Researcher: The target is a tRNA(adenine(34)) deaminase from an unclassified member of candidate division Zixibacteria. The site spans helices and loops, mixing hydrophobic and charged side chains.

Target: MVDHEKFMREAIAQARLGLREGEVPIGAVAVKNGKIIARGHNRRIQSIDITRHAEIDCISDLSGILDDNFDMAGITIYSTLEPCAMCSGAMIHYGIKKVVYGEIDIIKGAAGTKYNFLKEGGVEAIGGILRNECRQILLDFFQIQLGKPSFKWKDIELPEK

Starting minibinder: SEEIEFLKEFVEFFLKKSKNEEQRKAFEEIKKEVEEIEKSGDEESVEELFHLAFQVAYHYYPF

In silico complex, binder last:
Amino acid sequence: MVDHEKFMREAIAQARLGLREGEVPIGAVAVKNGKIIARGHNRRIQSIDITRHAEIDCISDLSGILDDNFDMAGITIYSTLEPCAMCSGAMIHYGIKKVVYGEIDIIKGAAGTKYNFLKEGGVEAIGGILRNECRQILLDFFQIQLGKPSFKWKDIELPEK
Amino acid sequence: SEEIEFLKEFVEFFLKKSKNEEQRKAFEEIKKEVEEIEKSGDEESVEELFHLAFQVAYHYYPF
């Protein structure tokens, strides 16, 4: 049985790395055979490039280990935020078959919230893993941007997607 | 409430940063929802409205 919370905590660690660098704290990891093989976080601010999502950064990190025998279908992507249509397309294009995410993306989420590109592309999506923690780190970022003391949002229990 | 006051400040902050009609319109709608909650005193939707505001800020604004 896969411990999705274990790997989502690693994605959260990537989000926190981004936060320390002044980036929007969204993180991702790629897992194969129980091992993390790639990592990424959102880089939109420093690069001035809104396409530099955590998922894209993570998939690009994979490029250093791919070969003729590499099975992309055995990779699971963990992301702290629901993938958008761009990232979903990248996953489909690369043959990735499973994604796990934390917080939903009300505006552009493509794992079932706004669109369901992942299902249409044959990619299994599991949401809600450590959702409150994924949400809180985004809140922490915006509190810093506003110059406010840390504000803890009330915890909510949300069903898995 | 503390959540309502924070949300009001959040919305005003991004309204001041708005650079086009799409950005302004997104936060004006949220502002209207906040005003309705204050008028009614019914804070059931405050958390969901705040999550919407966060994501509008994320998707529409460079930082």

Modeller: Every structure and binding verdict here comes from computation, not experiment. Swaps always refer to the binder, and the residues they touch belong to the target. Each mutant is built on and compared with the reference, the best design so far.

Researcher: What does p.Tyr58Thr + p.His59Asn do? In helix 3, the tyrosine touches Val24, Ile26 and Leu81, and the histidine hydrogen-bonds to Asp105.

Modeller: This pair comes out ahead in the prediction and becomes the reference. Threonine meets Leu138, while asparagine keeps the Asp105 bond and adds a backbone bond to Arg44. Smaller residues may fit better, though neither swap is isolated.

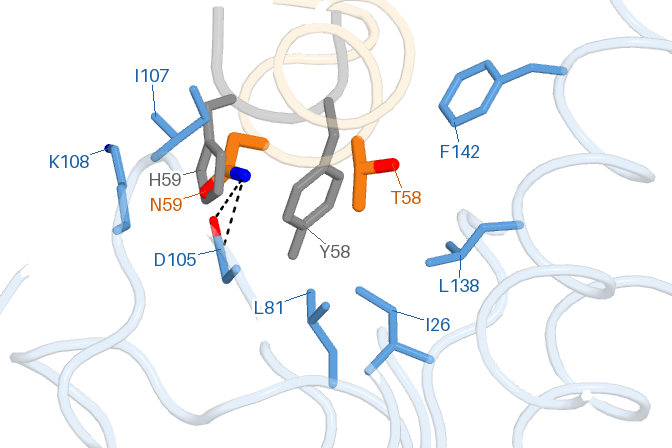
p.Tyr58Thr + p.His59Asn near target Ile26, Asp105 and Leu138, with old side chains gray, new ones orange and target residues blue. Throughout, dashed lines are the polar contacts of just the one model drawn; the text goes by what most predictions agree on, which may be fewer bonds.

Researcher: And p.Val11Ile + p.Phe54Met + p.Gln55Ser? The valine has no steady partner, the phenylalanine touches Arg135, Leu138 and Leu139, and the glutamine bonds to Glu103 and nearby backbone.

Modeller: The set is predicted to be beneficial and is kept. Methionine lies against Leu138, Leu139 and Phe142. Serine hydrogen-bonds to Asp105 and the backbone of Ile106 and Ile107, suggesting that a short hydroxyl suits this loop.

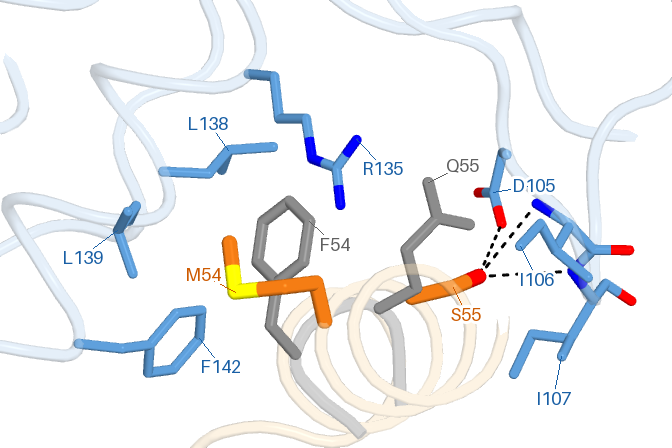
p.Phe54Met + p.Gln55Ser near target Asp105, Ile106 and Phe142.

Researcher: What about p.Phe6Gln + p.Phe50Val + p.Leu52Ser + p.Pro62Ile? Both phenylalanines touch Leu139 and Trp153, the leucine Ile106, and the proline Ile45.

Modeller: It falls far behind in the prediction, with no reliable placement on the target. Stripping so much hydrophobic surface is a plausible cause.

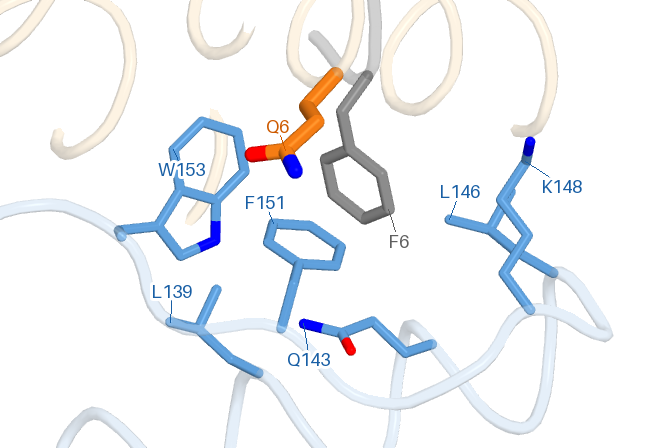
p.Phe6Gln near target Leu139, Leu146 and Trp153.

Researcher: And p.Leu52Phe + p.Tyr61Met? The leucine touches Ile106, while the loop tyrosine contacts Ile45, Phe141 and Phe142 and bonds to Gln145.

Modeller: They are predicted to be deleterious. Phenylalanine adds Ile107, but methionine moves to target Arg44 and Ile50. Vacating the tyrosine's aromatic niche may outweigh the gain.

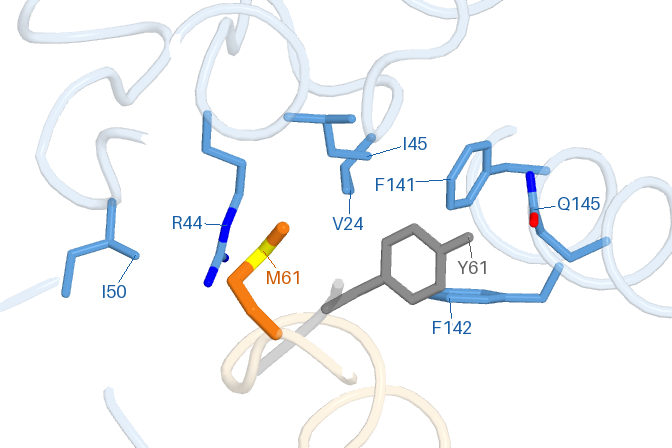
p.Tyr61Met near target Arg44, Phe141 and Gln145.

Researcher: How about p.Phe10Leu + p.Glu47Ile + p.Phe50Ile + p.Ser55Lys? Binder Phe10 touches Phe142 and Leu146, positions 47 and 50 meet Trp153, and the serine holds the Asp105 loop.

Modeller: The prediction puts it far behind. The binder shifts, and the hydrogen bonds from positions 47 and 55 vanish, which probably loosens helix 3.

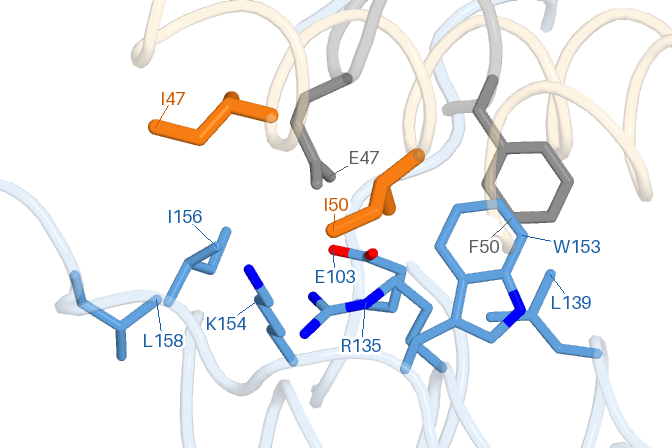
p.Glu47Ile + p.Phe50Ile near target Arg135, Trp153 and Ile156.

Researcher: And p.Glu3Tyr + p.Thr58Leu + p.Asn59Glu? The glutamate pairs with Lys154, the threonine now only grazes Leu138 and its surroundings, and the asparagine bonds to Asp105.

Modeller: This mutant is predicted to be strongly deleterious. Leucine contacts Leu138 and Phe142, and the new glutamate pairs with Lys108, but positions 55 and 59 lose their Asp105 bonds. An acid beside Asp105 may be repelled.

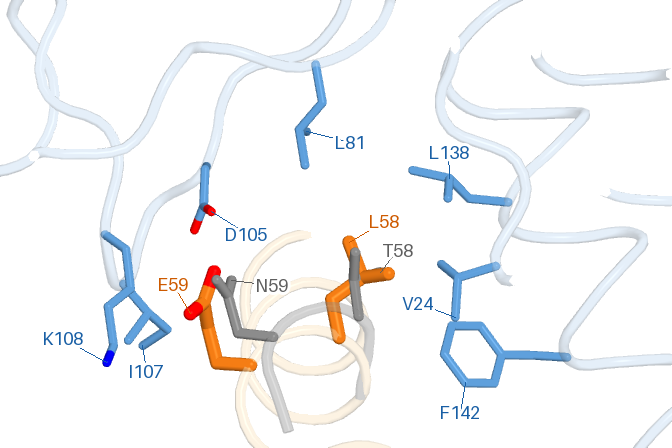
p.Thr58Leu + p.Asn59Glu near target Asp105, Lys108 and Leu138.

Researcher: What of p.His51Gln? The histidine bonds to Glu103 and touches Ile104, Ile106, Arg135 and Leu158.

Modeller: It is predicted to be neutral, so the reference stands. Glutamine retains only Ile106, suggesting that the other contacts contribute little overall.

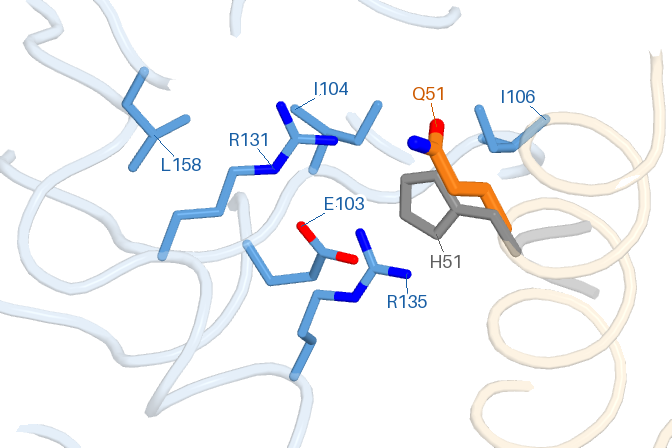
p.His51Gln near target Glu103, Ile106 and Arg135.

Researcher: And p.Phe50Leu, where the ring rests against Leu139 and Trp153?

Modeller: It comes out ahead in the prediction and carries forward. Leucine keeps Trp153, which now meets binder His51 and Met54 instead of Glu3 and Phe6. The smaller side chain may let that tryptophan settle against helix 3.

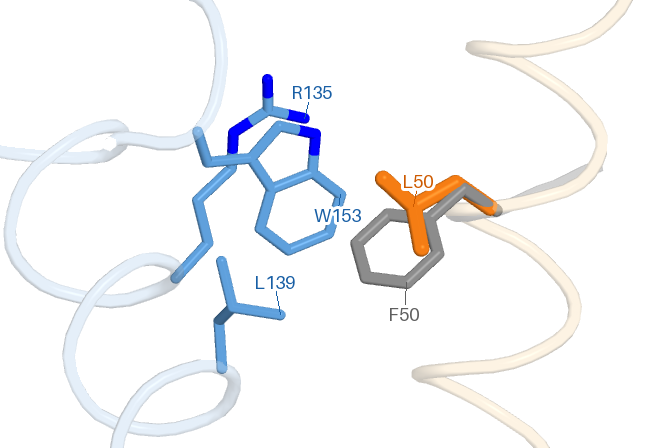
p.Phe50Leu near target Arg135, Leu139 and Trp153.

Researcher: How does p.Glu9Lys + p.Glu47Arg + p.His51Arg + p.Tyr61Arg fare? The glutamates pair with Lys148 and Arg135, the histidine bonds to Glu103, and the tyrosine fills its niche.

Modeller: Far behind in the prediction. Both salt bridges and the niche contacts disappear. Binder Arg51 pairs with Glu103 but sits near target Arg135, so charge repulsion probably contributes.

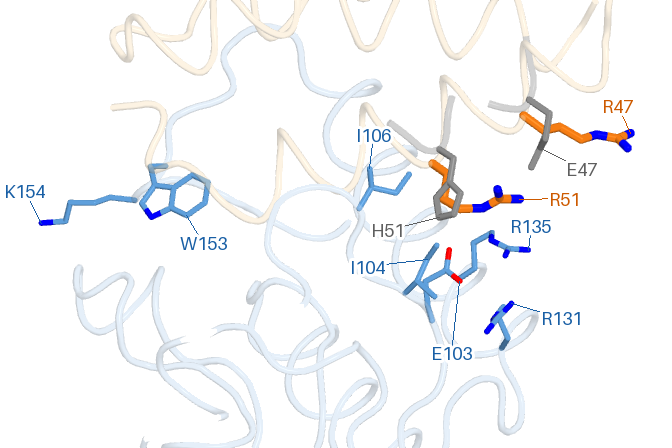
p.Glu47Arg + p.His51Arg near target Glu103, Arg135 and Trp153.

Researcher: And p.Phe6Met + p.Phe13Met in helix 1? The first ring touches Leu139, Gln143, Leu146 and Phe151, the second Gln145 and Leu146.

Modeller: The predicted effect is strongly deleterious. Binder Met13 keeps Leu146, but Met6 hardly reaches the target. A flexible chain may be unable to replace a broad ring here.

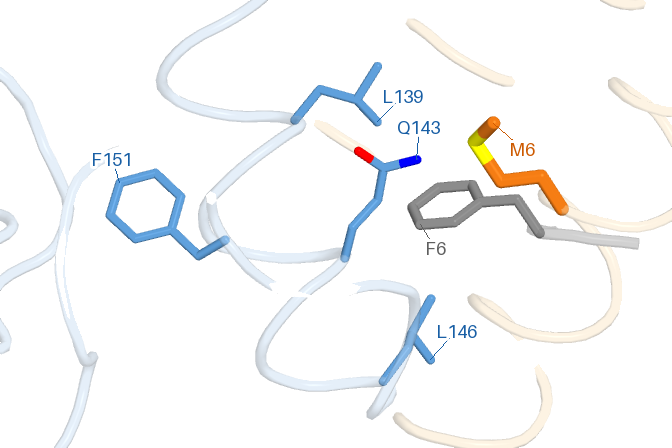
p.Phe6Met near target Leu139, Leu146 and Phe151.

Researcher: What about p.Glu2Gly + p.Phe13Gln + p.Glu47Asp + p.Ser55Arg? Their current partners include Phe151, Leu146, Arg135 and Asp105, respectively.

Modeller: It lands far behind in the prediction. Arginine pairs with Asp105 but lacks serine's bonds to the backbone, aspartate misses Arg135, and glycine only brushes Phe151. Any of these losses could matter.

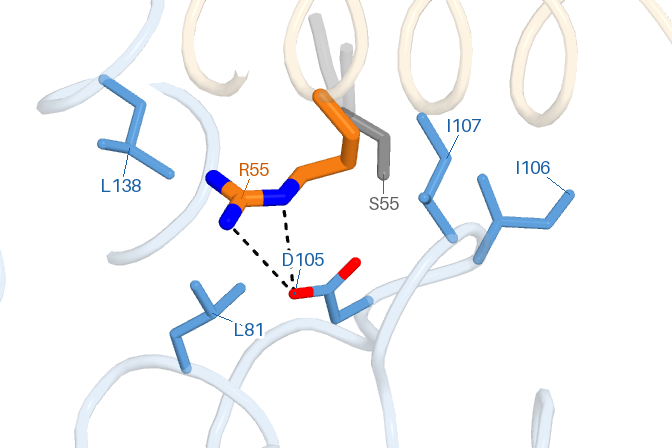
p.Ser55Arg near target Asp105, Ile106 and Ile107.

Researcher: And p.Glu2Trp + p.Glu9Gln + p.Leu50Tyr, whose old residues meet Phe151, Lys148 and Trp153?

Modeller: These are predicted to be strongly deleterious. The Lys148 salt bridge becomes a hydrogen bond, tyrosine reaches Glu103, Arg135 and Leu139, and the binder shifts, perhaps to accommodate the added bulk.

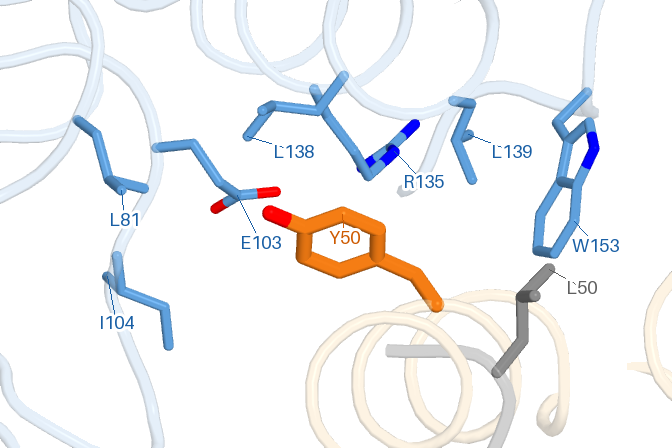
p.Leu50Tyr near target Glu103, Arg135 and Trp153.

Researcher: How about p.Glu3Leu + p.Phe13Glu? The glutamate skims Phe151 and Lys154, and the ring touches Gln145 and Leu146.

Modeller: The pair comes out behind in the prediction. Leucine contacts Phe151 and Ile156, and the new glutamate pairs with Lys148. Binder Glu47 loses Trp153, however, possibly outweighing those gains.

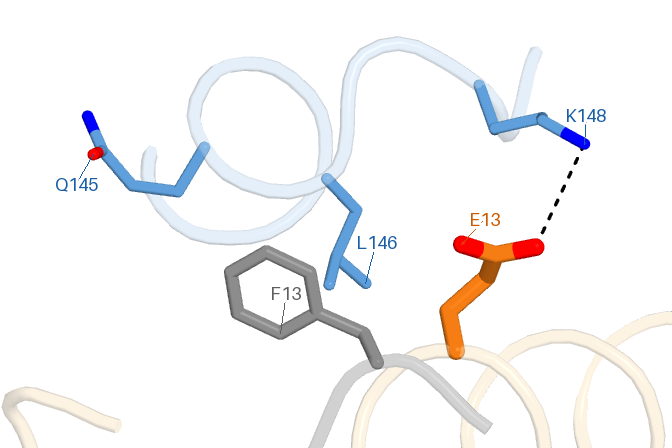
p.Phe13Glu near target Gln145, Leu146 and Lys148.

Researcher: And p.Phe10Leu alone, replacing a ring against Phe142 and Leu146?

Modeller: The prediction is neutral, leaving the reference unchanged. Leucine still touches Phe142, which may be all this position needs.

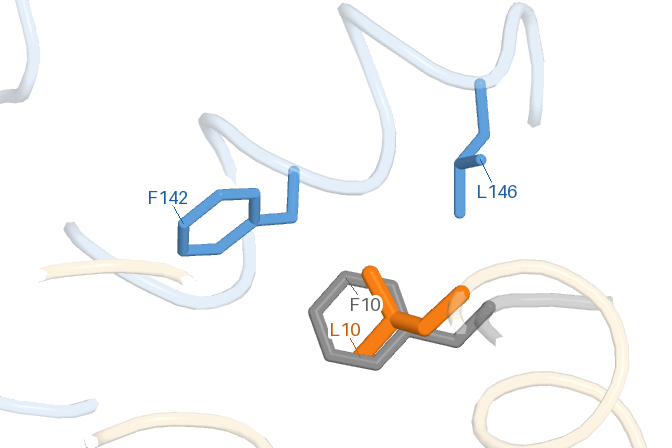
p.Phe10Leu near target Phe142 and Leu146.

Researcher: What of p.Val34Ala + p.His51Gln? The valine, in helix 2, has no steady target contact. The histidine bonds to Glu103 and touches Ile104, Ile106 and Trp153.

Modeller: Together they come out ahead in the prediction, and both are kept. Alanine has no steady partner and glutamine only glancing ones, so the contacts don't explain the gain.

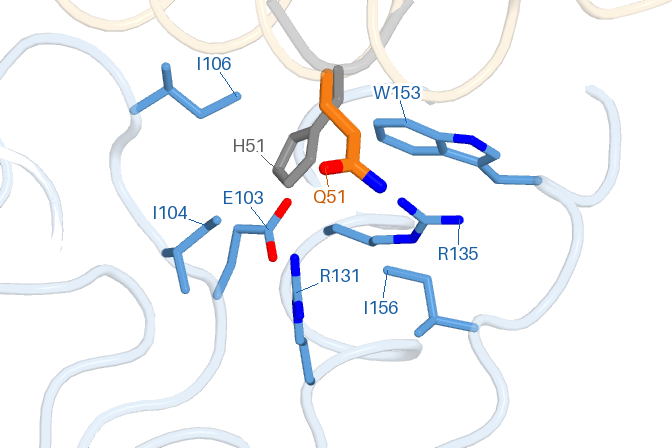
p.His51Gln near target Glu103, Ile106 and Trp153.

Researcher: And p.Glu9Asp + p.Lys25Arg? The glutamate pairs with Lys148, while the helix 2 lysine has no lasting target contact.

Modeller: They are predicted to be neutral and are not kept. Aspartate preserves the salt bridge and arginine gains no partner, so either acid seems adequate.

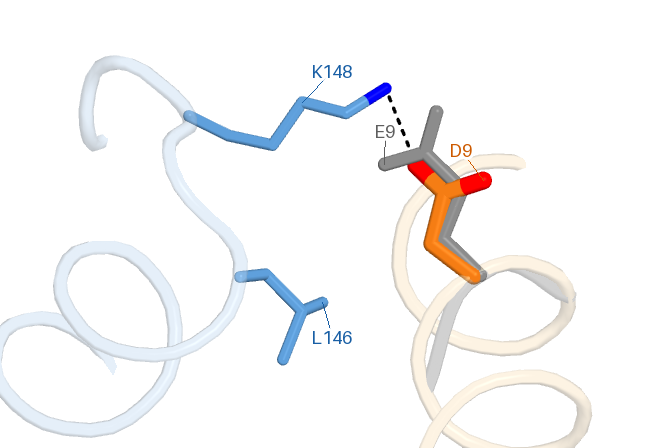
p.Glu9Asp near target Leu146 and Lys148.

Researcher: How about p.Glu9Asp + p.Phe10Leu + p.Glu47Gln + p.Phe63Gln? In order, the old residues meet Lys148, Phe142, Arg135 with Trp153, and Ile48.

Modeller: Predicted to be beneficial, this becomes the reference. Binder Gln47 loses the Arg135 salt bridge but keeps the Trp153 bond and touches Lys154, while Gln63 has no steady partner. Binder Gln51 gains a Glu103 bond and Ile106 contact, which may help, but no single swap can take credit.

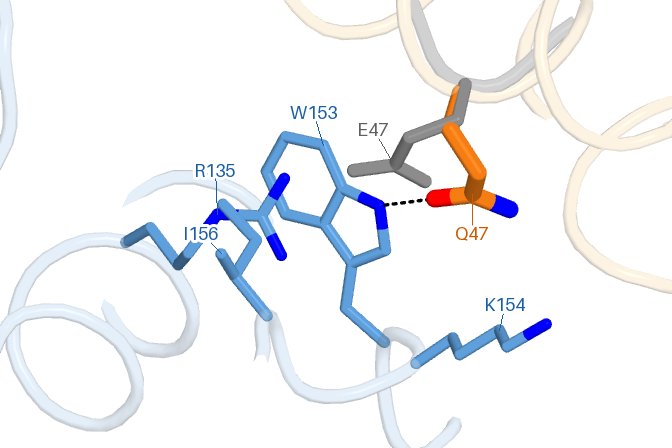
p.Glu47Gln near target Arg135, Trp153 and Lys154.

Researcher: And p.Glu2Arg + p.Glu3Lys + p.Phe14Leu + p.Ser55Asn? Both glutamates touch Phe151, the ring touches Phe142, and the serine holds the Asp105 loop.

Modeller: It comes out far behind in the prediction. Leucine loses Phe142, and asparagine bonds to the Ile104 and Ile106 backbone but not to Asp105 or Ile107. Positive charge near Lys154 may also hurt.

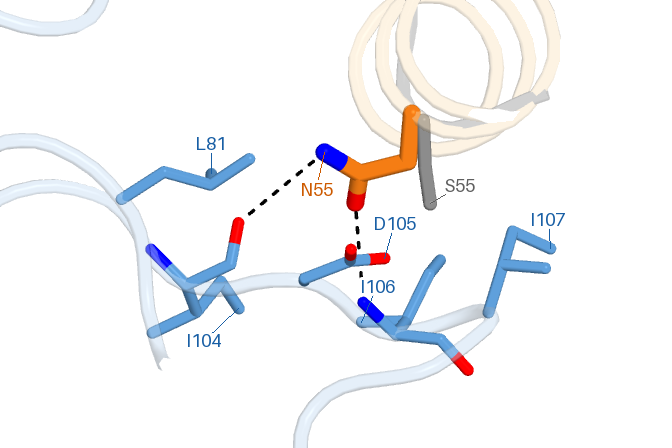
p.Ser55Asn near target Ile104, Asp105 and Ile106.

Researcher: What about p.Leu50Arg + p.Gln51Tyr + p.Ser55Thr? The leucine touches Trp153, the glutamine bonds to Glu103 and Arg131, and the serine to the Asp105 loop.

Modeller: The combination is predicted to be strongly deleterious. All three still touch the target, but positions 51 and 55 lose their hydrogen bonds. Even threonine's extra methyl may disturb the fit, though it is not isolated.

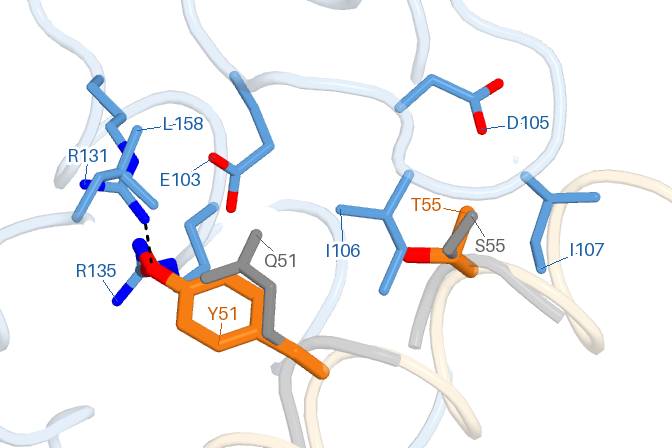
p.Gln51Tyr + p.Ser55Thr near target Glu103, Asp105 and Ile106.

Researcher: Which design is best overall?

Modeller: The current reference, far ahead of the start in the prediction. It carries p.Glu9Asp + p.Phe10Leu + p.Val11Ile + p.Val34Ala + p.Glu47Gln + p.Phe50Leu + p.His51Gln + p.Phe54Met + p.Gln55Ser + p.Tyr58Thr + p.His59Asn + p.Phe63Gln.

Its sequence: SEEIEFLKDLIEFFLKKSKNEEQRKAFEEIKKEAEEIEKSGDEESVQELLQLAMSVATNYYPQ

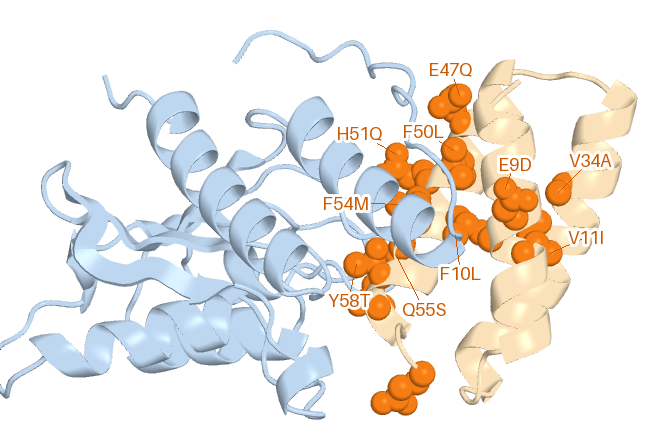
The final complex, with the target pale blue, the binder pale orange and side chains that differ from the start as orange spheres.

Researcher: What does this target want from a binder?

Modeller: The predictions favor hydrophobic cover for target Leu139, Phe142, Leu146 and Trp153. On the binder, that means aromatic rings at 6, 13, 14 and 61, methionine at 54 and leucine at 50, with leucine sufficient at 10. They also favor compact hydrogen-bonding partners for the Asp105 loop, binder Ser55 and Asn59, and an acid at 9 facing target Lys148.

They disfavor larger residues at 55, replacing the rings at 6, 13 or 61, and positive charges beside the target's lysines and arginines. Most of these preferences are inferred from combined swaps, and only leucine at 50 shows a predicted gain on its own.